The target is a zinc finger ZPR1-type domain-containing protein from Aeropyrum, possibly a single domain of it: MGYTLNEQLTDITICPRCSAPSAIYRYSISSERSNEGVYVRIVYSMKCDICGYSESMRGSMPLSVAYKLRHLFIPRVKIALEKTYLLAEKLEKRA

The starting design is a 79-residue minibinder: SIFEELKKNPRLFIIVLHYFQVAYPQKDSKDREKLLPKMVEIAKESKTAKEIKDRIEKFLEDNGIDLSGFDFEVEDNDQ

Folding the sequences together gives this model.
């Protein structure tokens, strides 16, 4: 309730296997609630249209940690993290 | 700078971010200053996601970082 982070980016990048500017990546960041607190989930995937190389990465961290590191993100994501964190903090005080 | 490079490269950003957040509280400031550039170097030198993960984890373990319970998964289709 109220802390819904959902940001996605997609673009073209250089394929690490064949070096062509032909890999399409998708990067997403979202918030999830668990019985241990609010977490940020980050998912990355890429596929090269030339050589077929693909990779994916996924992980999570507590929302408070993502907030401390928010300056590493692009401005749109940084702003979304700030809003999500402040709202989550307000809801915790009410509980 | 390292931060500007991270913003432009999703592969570097995602890997470095996750390993930095787990490594950061386990070292003092002098040791922390050495970890970040090396993790970026490993990520740039490696070709596949699995290679990056394996080399960064070995580097961190060699530097006394505890990775138990760390939630980060990588996959690729390289041979």
């Amino acid at each position: 309730m109220g802390y819904t982070l959902n940001e996605q980016l997609t673009d073209i990048t250089i394929c690490p296997r064949c070096s062509a500017p032909s890999a399409i990546y998708r990067y997403s960041i979202s918030s999830e609630r668990s019985n241990e607190g609010v977490y940020v989930r980050i998912v990355y995937s890429m596929k090269c249209d030339i050589c077929g190389y693909s990779e994916s990465m996924r992980g999570s961290m507590p929302l408070s940690v993502a907030y401390k590191l928010r300056h590493l993100f692009i401005p749109r994501v940084k702003i979304a993290l700030e809003k999500t964190y402040l709202l989550a903090e307000k809801l915790e005080k009410r509980a | 700078s390292i931060f500007e490079e991270l913003k432009k490269n999703p592969r570097l950003f995602i890997i470095v971010l996750h390993y930095f957040q787990v490594a950061y509280p386990q070292k003092d400031s002098k040791d922390r200053e050495k970890l970040l550039p090396k993790m970026v170097e490993i990520a740039k030198e490696s070709k596949t996601a699995k290679e990056i993960k394996d080399r960064i984890e070995k580097f961190l373990e060699d530097n006394g970082i505890d990775l138990s319970g760390f939630d980060f998964e990588v996959e690729d289709n390289d041979q």

The site combines target strands, carrying Y25, Y27, Y44 and the stretch from G52 to P62, with a greasy helix-and-loop patch around L69, L72 and F73. The binder lays its second helix across both and runs its strand alongside target S56 and R58. Every structure and binding verdict here comes from prediction, with nothing measured.

The first trial swaps P to R at position 10, in the binder's second helix, and is predicted to weaken binding. Proline rests against target Y25 and Y44, while arginine keeps only Y25. A charged side chain probably suits this aromatic surface less well, and the starting design remains the running best.

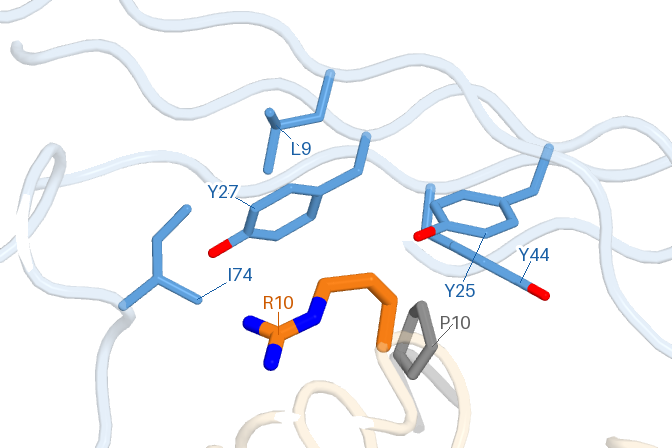
P to R at position 10 near target Y25, Y27 and Y44, with the old side chain gray, the new one orange and target residues blue. Only one of the repeated predictions is pictured each time, with dashes for its possible hydrogen bonds; some don't hold up in repeat predictions, and the text doesn't count them.

With T to L at position 48, computed binding goes down sharply. The threonine sits in a binder loop against target Y53, and with leucine the complex cannot be placed reliably. Extra bulk may be the trouble, but there are no contacts to check. Threonine stays.

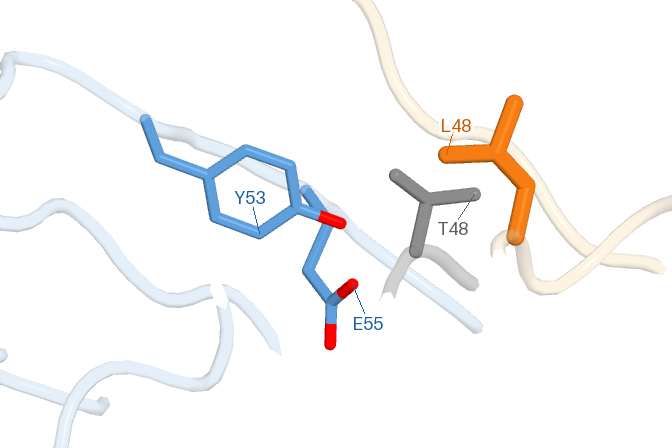
T to L at position 48, beside target Y53 and E55.

Next come P to E at position 37 and K to Q at position 50, which leave computed binding about level. Both lie in binder helices and make no lasting contact with the target, before or after. Neither is kept.

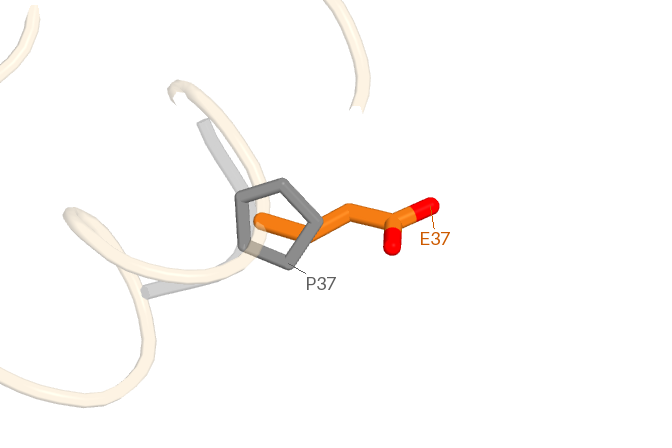
P to E at position 37, with no target residue near enough to draw.

Swapping A to D at position 49 is predicted to diminish binding greatly, and is dropped. This alanine, in the binder's fourth helix, lies against target E55 and hydrogen-bonds through its backbone to target Y53 and E55. Aspartate yields no trustworthy pose, plausibly because it brings a negative charge up to that glutamate.

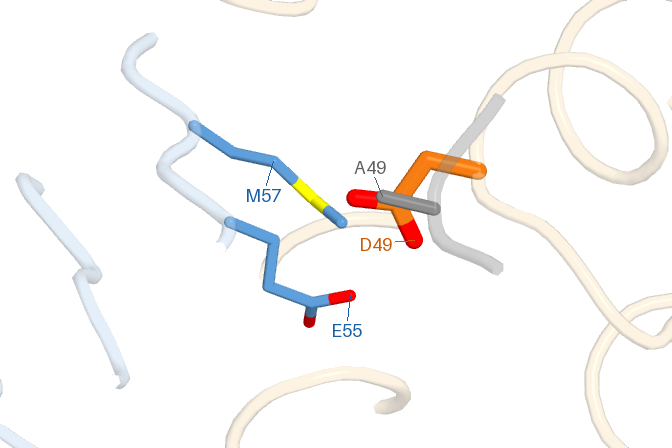
A to D at position 49, near target E55 and M57.

P to M at position 10, together with T to S at position 48, is predicted to boost binding. Methionine keeps target Y25 and Y44 and adds Y27, while serine still touches target Y53. A flexible, nonpolar chain spreading over the tyrosines is an appealing explanation, though the swaps are not separated. This becomes the running best.

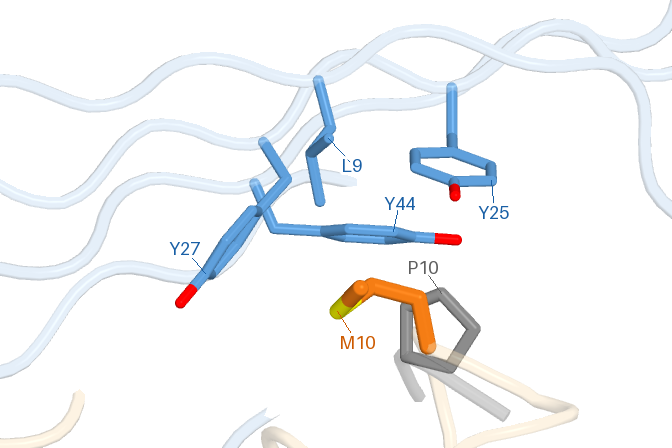
P to M at position 10, among target L9, Y25, Y27 and Y44.

The following trial pairs D to P at position 71 with D to E at position 76, and computed binding hardly moves. In the binder's loop, proline gives up aspartate's hydrogen bonds to target S60. On its strand, glutamate gains a hydrogen bond to target Y53 but nears the like charge of target E55. Gains and losses may cancel, and the pair is set aside.

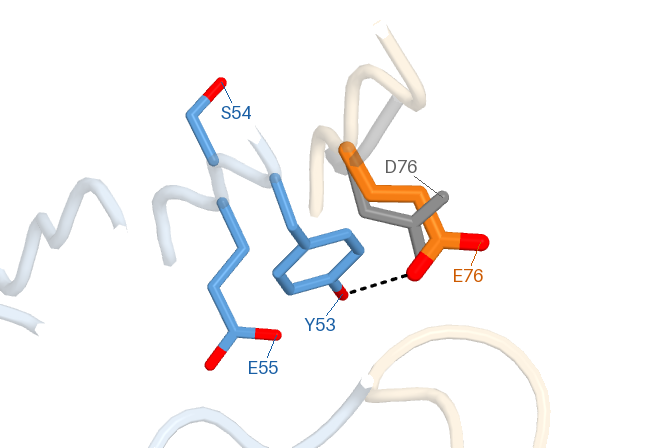
D to E at position 76, beside target Y53, S54 and E55.

Computed binding goes up with F to Y at position 13, D to E at position 31 and E to K at position 75. On the binder's second helix, residue 13 trades packing against target L72 and F73 for a hydrogen bond to the backbone of L72, something a tyrosine hydroxyl can offer. Residue 31 has no steady target contact, and residue 75 keeps its backbone pairing with target S56. Tyrosine is the likeliest contributor, though unproven, and all three join the running best.

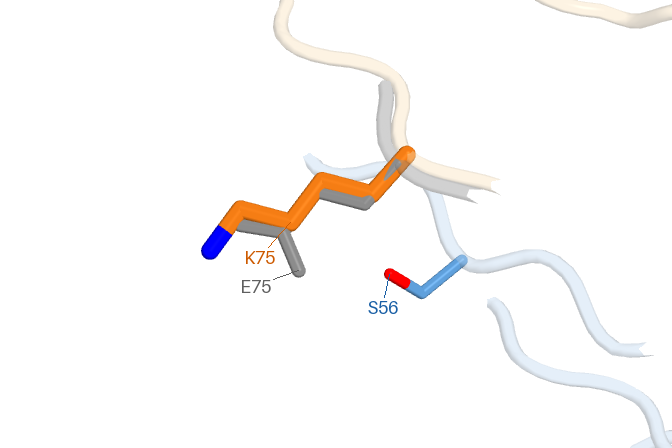
E to K at position 75, next to target S56.

L to V at position 17 plus V to Y at position 74 is predicted to weaken binding. The shorter valine, on the second helix, keeps target F73 but loses L72. The strand's new tyrosine still touches target M57 and reaches E55, while binder Y13 loses its hydrogen bond to the target backbone. Either swap could be responsible, and both are discarded.

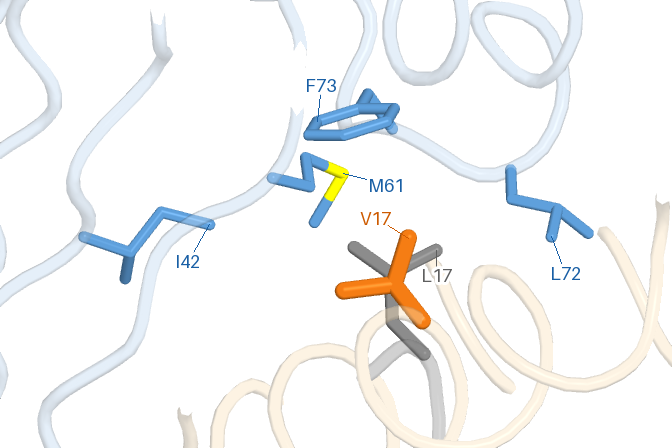
L to V at position 17, facing target I42, M61, L72 and F73.

On its own, L to H at position 17 sends computed binding down. Histidine touches target L72 and F73 just as leucine does, so the cost may lie in putting a polar ring against greasy partners. Leucine remains.

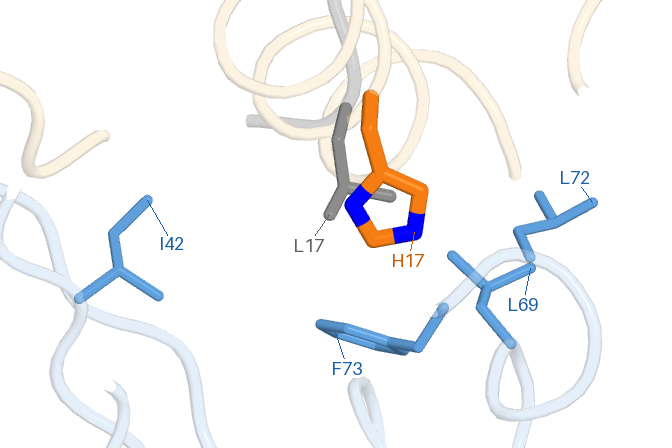
L to H at position 17, near target I42, L69, L72 and F73.

I to V at position 15, A to N at position 49 and E to D at position 73 together make little difference to predicted binding. Valine still meets target M57, and aspartate preserves the backbone pairing and salt bridge with target R58. Asparagine hydrogen-bonds to target Y53 and E55, which suggests that aspartate's earlier problem at 49 was charge more than size. The running best is unchanged.

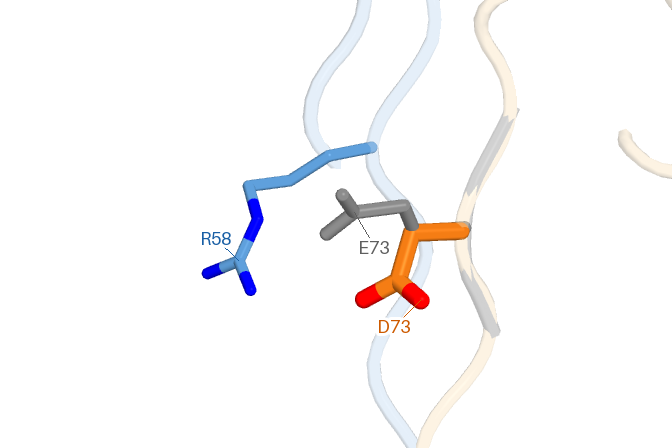
E to D at position 73, beside target R58.

D to P at position 71, now alone, is predicted to strengthen binding. The salt bridge to target R41 and a hydrogen bond to target S60 disappear, but proline packs on S60 and retains the backbone pairing with it. Binder Q21 gains target V65 and L69, and binder Y13 bonds to the backbone of target I74. Proline may steady the loop leading into the strand; its earlier, neutral showing came with another swap and in a different background. This is the new running best.

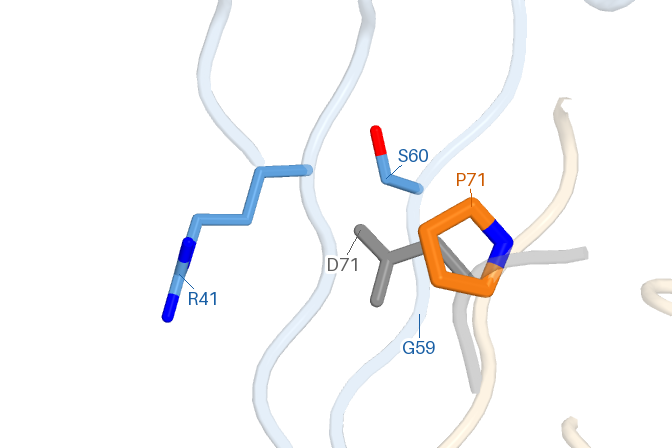
D to P at position 71, near target R41, G59 and S60.

Tried singly, E to D at position 73 leaves computed binding essentially where it was. Either residue pairs with target R58 through the backbone, where side-chain length should matter little. Glutamate is retained.

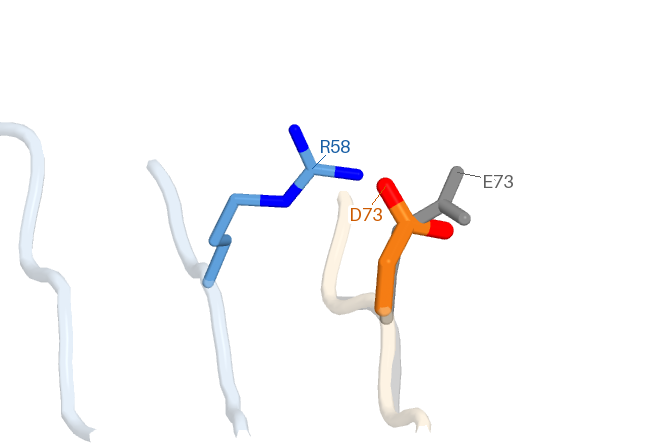
E to D at position 73, opposite target R58.

Combining M to F at position 10, R to K at position 11 and N to K at position 77 is predicted to weaken binding severely. Phenylalanine holds target Y25 and Y27 but exchanges I74 for L9. Lysine 11 keeps the salt bridge to target E55 yet loses P16 and Y44. In the binder's tail, lysine 77 keeps only the backbone pairing with target S54, shedding asparagine's other hydrogen bonds to G52 and S54. The blame cannot be apportioned, and none is carried forward.

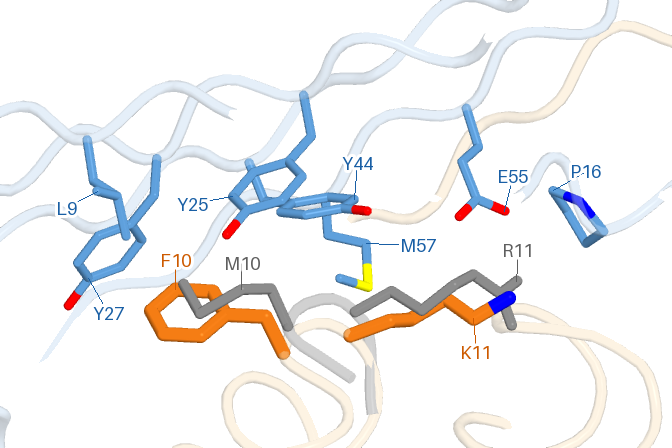
R to K at position 11 and M to F at position 10, near target P16, Y25, Y27, Y44 and E55.

With K to Q at position 7, Y to F at position 13 and L to M at position 17, computed binding goes down steeply. Glutamine, on the first helix, still bonds to the target backbone, and methionine adds target L69. Phenylalanine, however, forfeits the hydrogen bonds to the backbone of target L72 and I74, and binder Q21 loses much of its packing. That fits a role for the hydroxyl without isolating it. The running best stands.

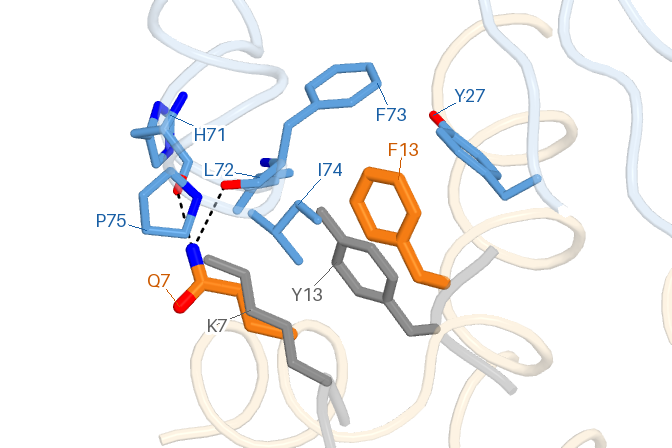
K to Q at position 7 and Y to F at position 13, along target H71 to P75.

The single swap V to F at position 74 is predicted to diminish binding markedly. Valine sits on target M57; the ring also reaches target E55, while binder M10, R11 and Q21 each lose contact elsewhere. As perhaps with tyrosine earlier, an aromatic seems too bulky here, so valine stays.

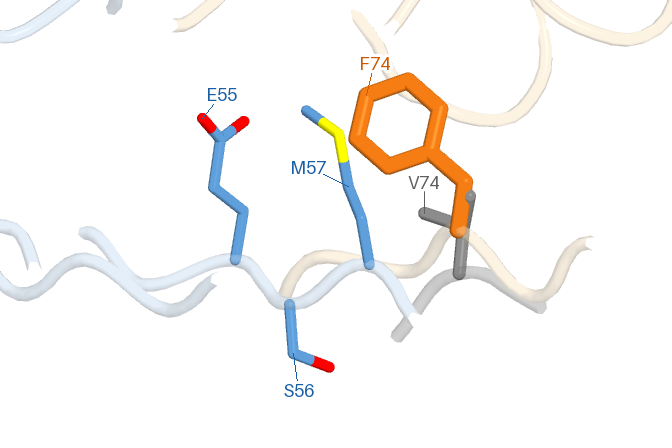
V to F at position 74, against target E55, S56 and M57.

K to E at position 34 with K to E at position 75 gives no real change in computed binding. Residue 34, in the third helix, has no steady target contact. Glutamate 75 removes a like-charge approach to target R58 and keeps the backbone pairing with target S56, so charge seems unimportant there. Neither is adopted.

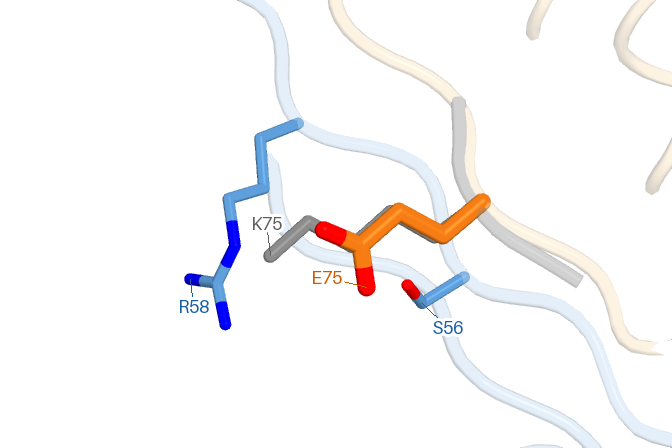
K to E at position 75, near target S56 and R58.

M to P at position 10, L to A at position 17 and Q to M at position 21 are together predicted to weaken binding greatly. Proline loses target Y27 and I74 while picking up T13 and Y44, and alanine no longer reaches target L72 or F73. Methionine 21 exchanges target V65 for L72. Lost nonpolar coverage is a reasonable reading, though no swap is isolated, and all are dropped.

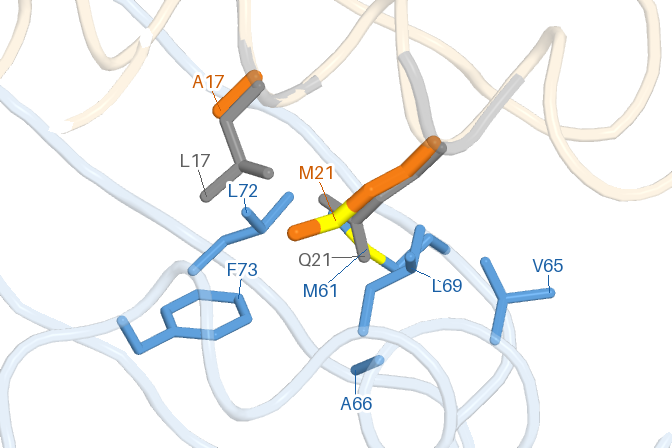
Q to M at position 21 and L to A at position 17, facing target M61, V65, L69, L72 and F73.

The best design overall is the one made by D to P at position 71 alone. It also carries M10, Y13, E31, S48 and K75, has a confidently modelled interface, and is predicted to bind far more strongly than the start: SIFEELKKNMRLYIIVLHYFQVAYPQKDSKEREKLLPKMVEIAKESKSAKEIKDRIEKFLEDNGIDLSGFPFEVKDNDQ

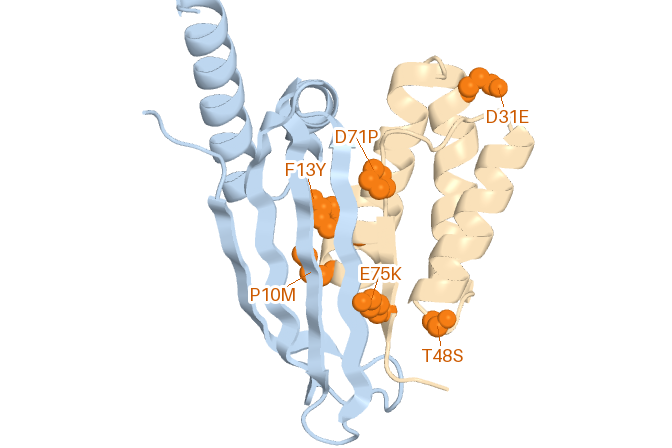
The final complex, with the target pale blue, the binder pale orange and side chains differing from the start as orange spheres.

For this target, the predictions favor a largely nonpolar helix face beside a paired strand. On the binder's helix, they favor methionine at 10 over target Y25 and Y27, leucine at 17 on target L72 and F73, and probably tyrosine at 13 for bonding to the target backbone. Binder R11, bridging to target E55, and binder I14, F20 and Q21 complete that face, though their individual worth is untested.

Along the binder's strand, the models favor proline leading in at 71, a compact valine at 74 on target M57, and probably asparagine at 77 against target S54. Positions 73 and 75 pair through the backbone and tolerate the swaps tried. The choices predicted to cost binding are arginine at 10, histidine and possibly shorter side chains at 17, leucine at 48, a negative charge at 49 and an aromatic ring at 74.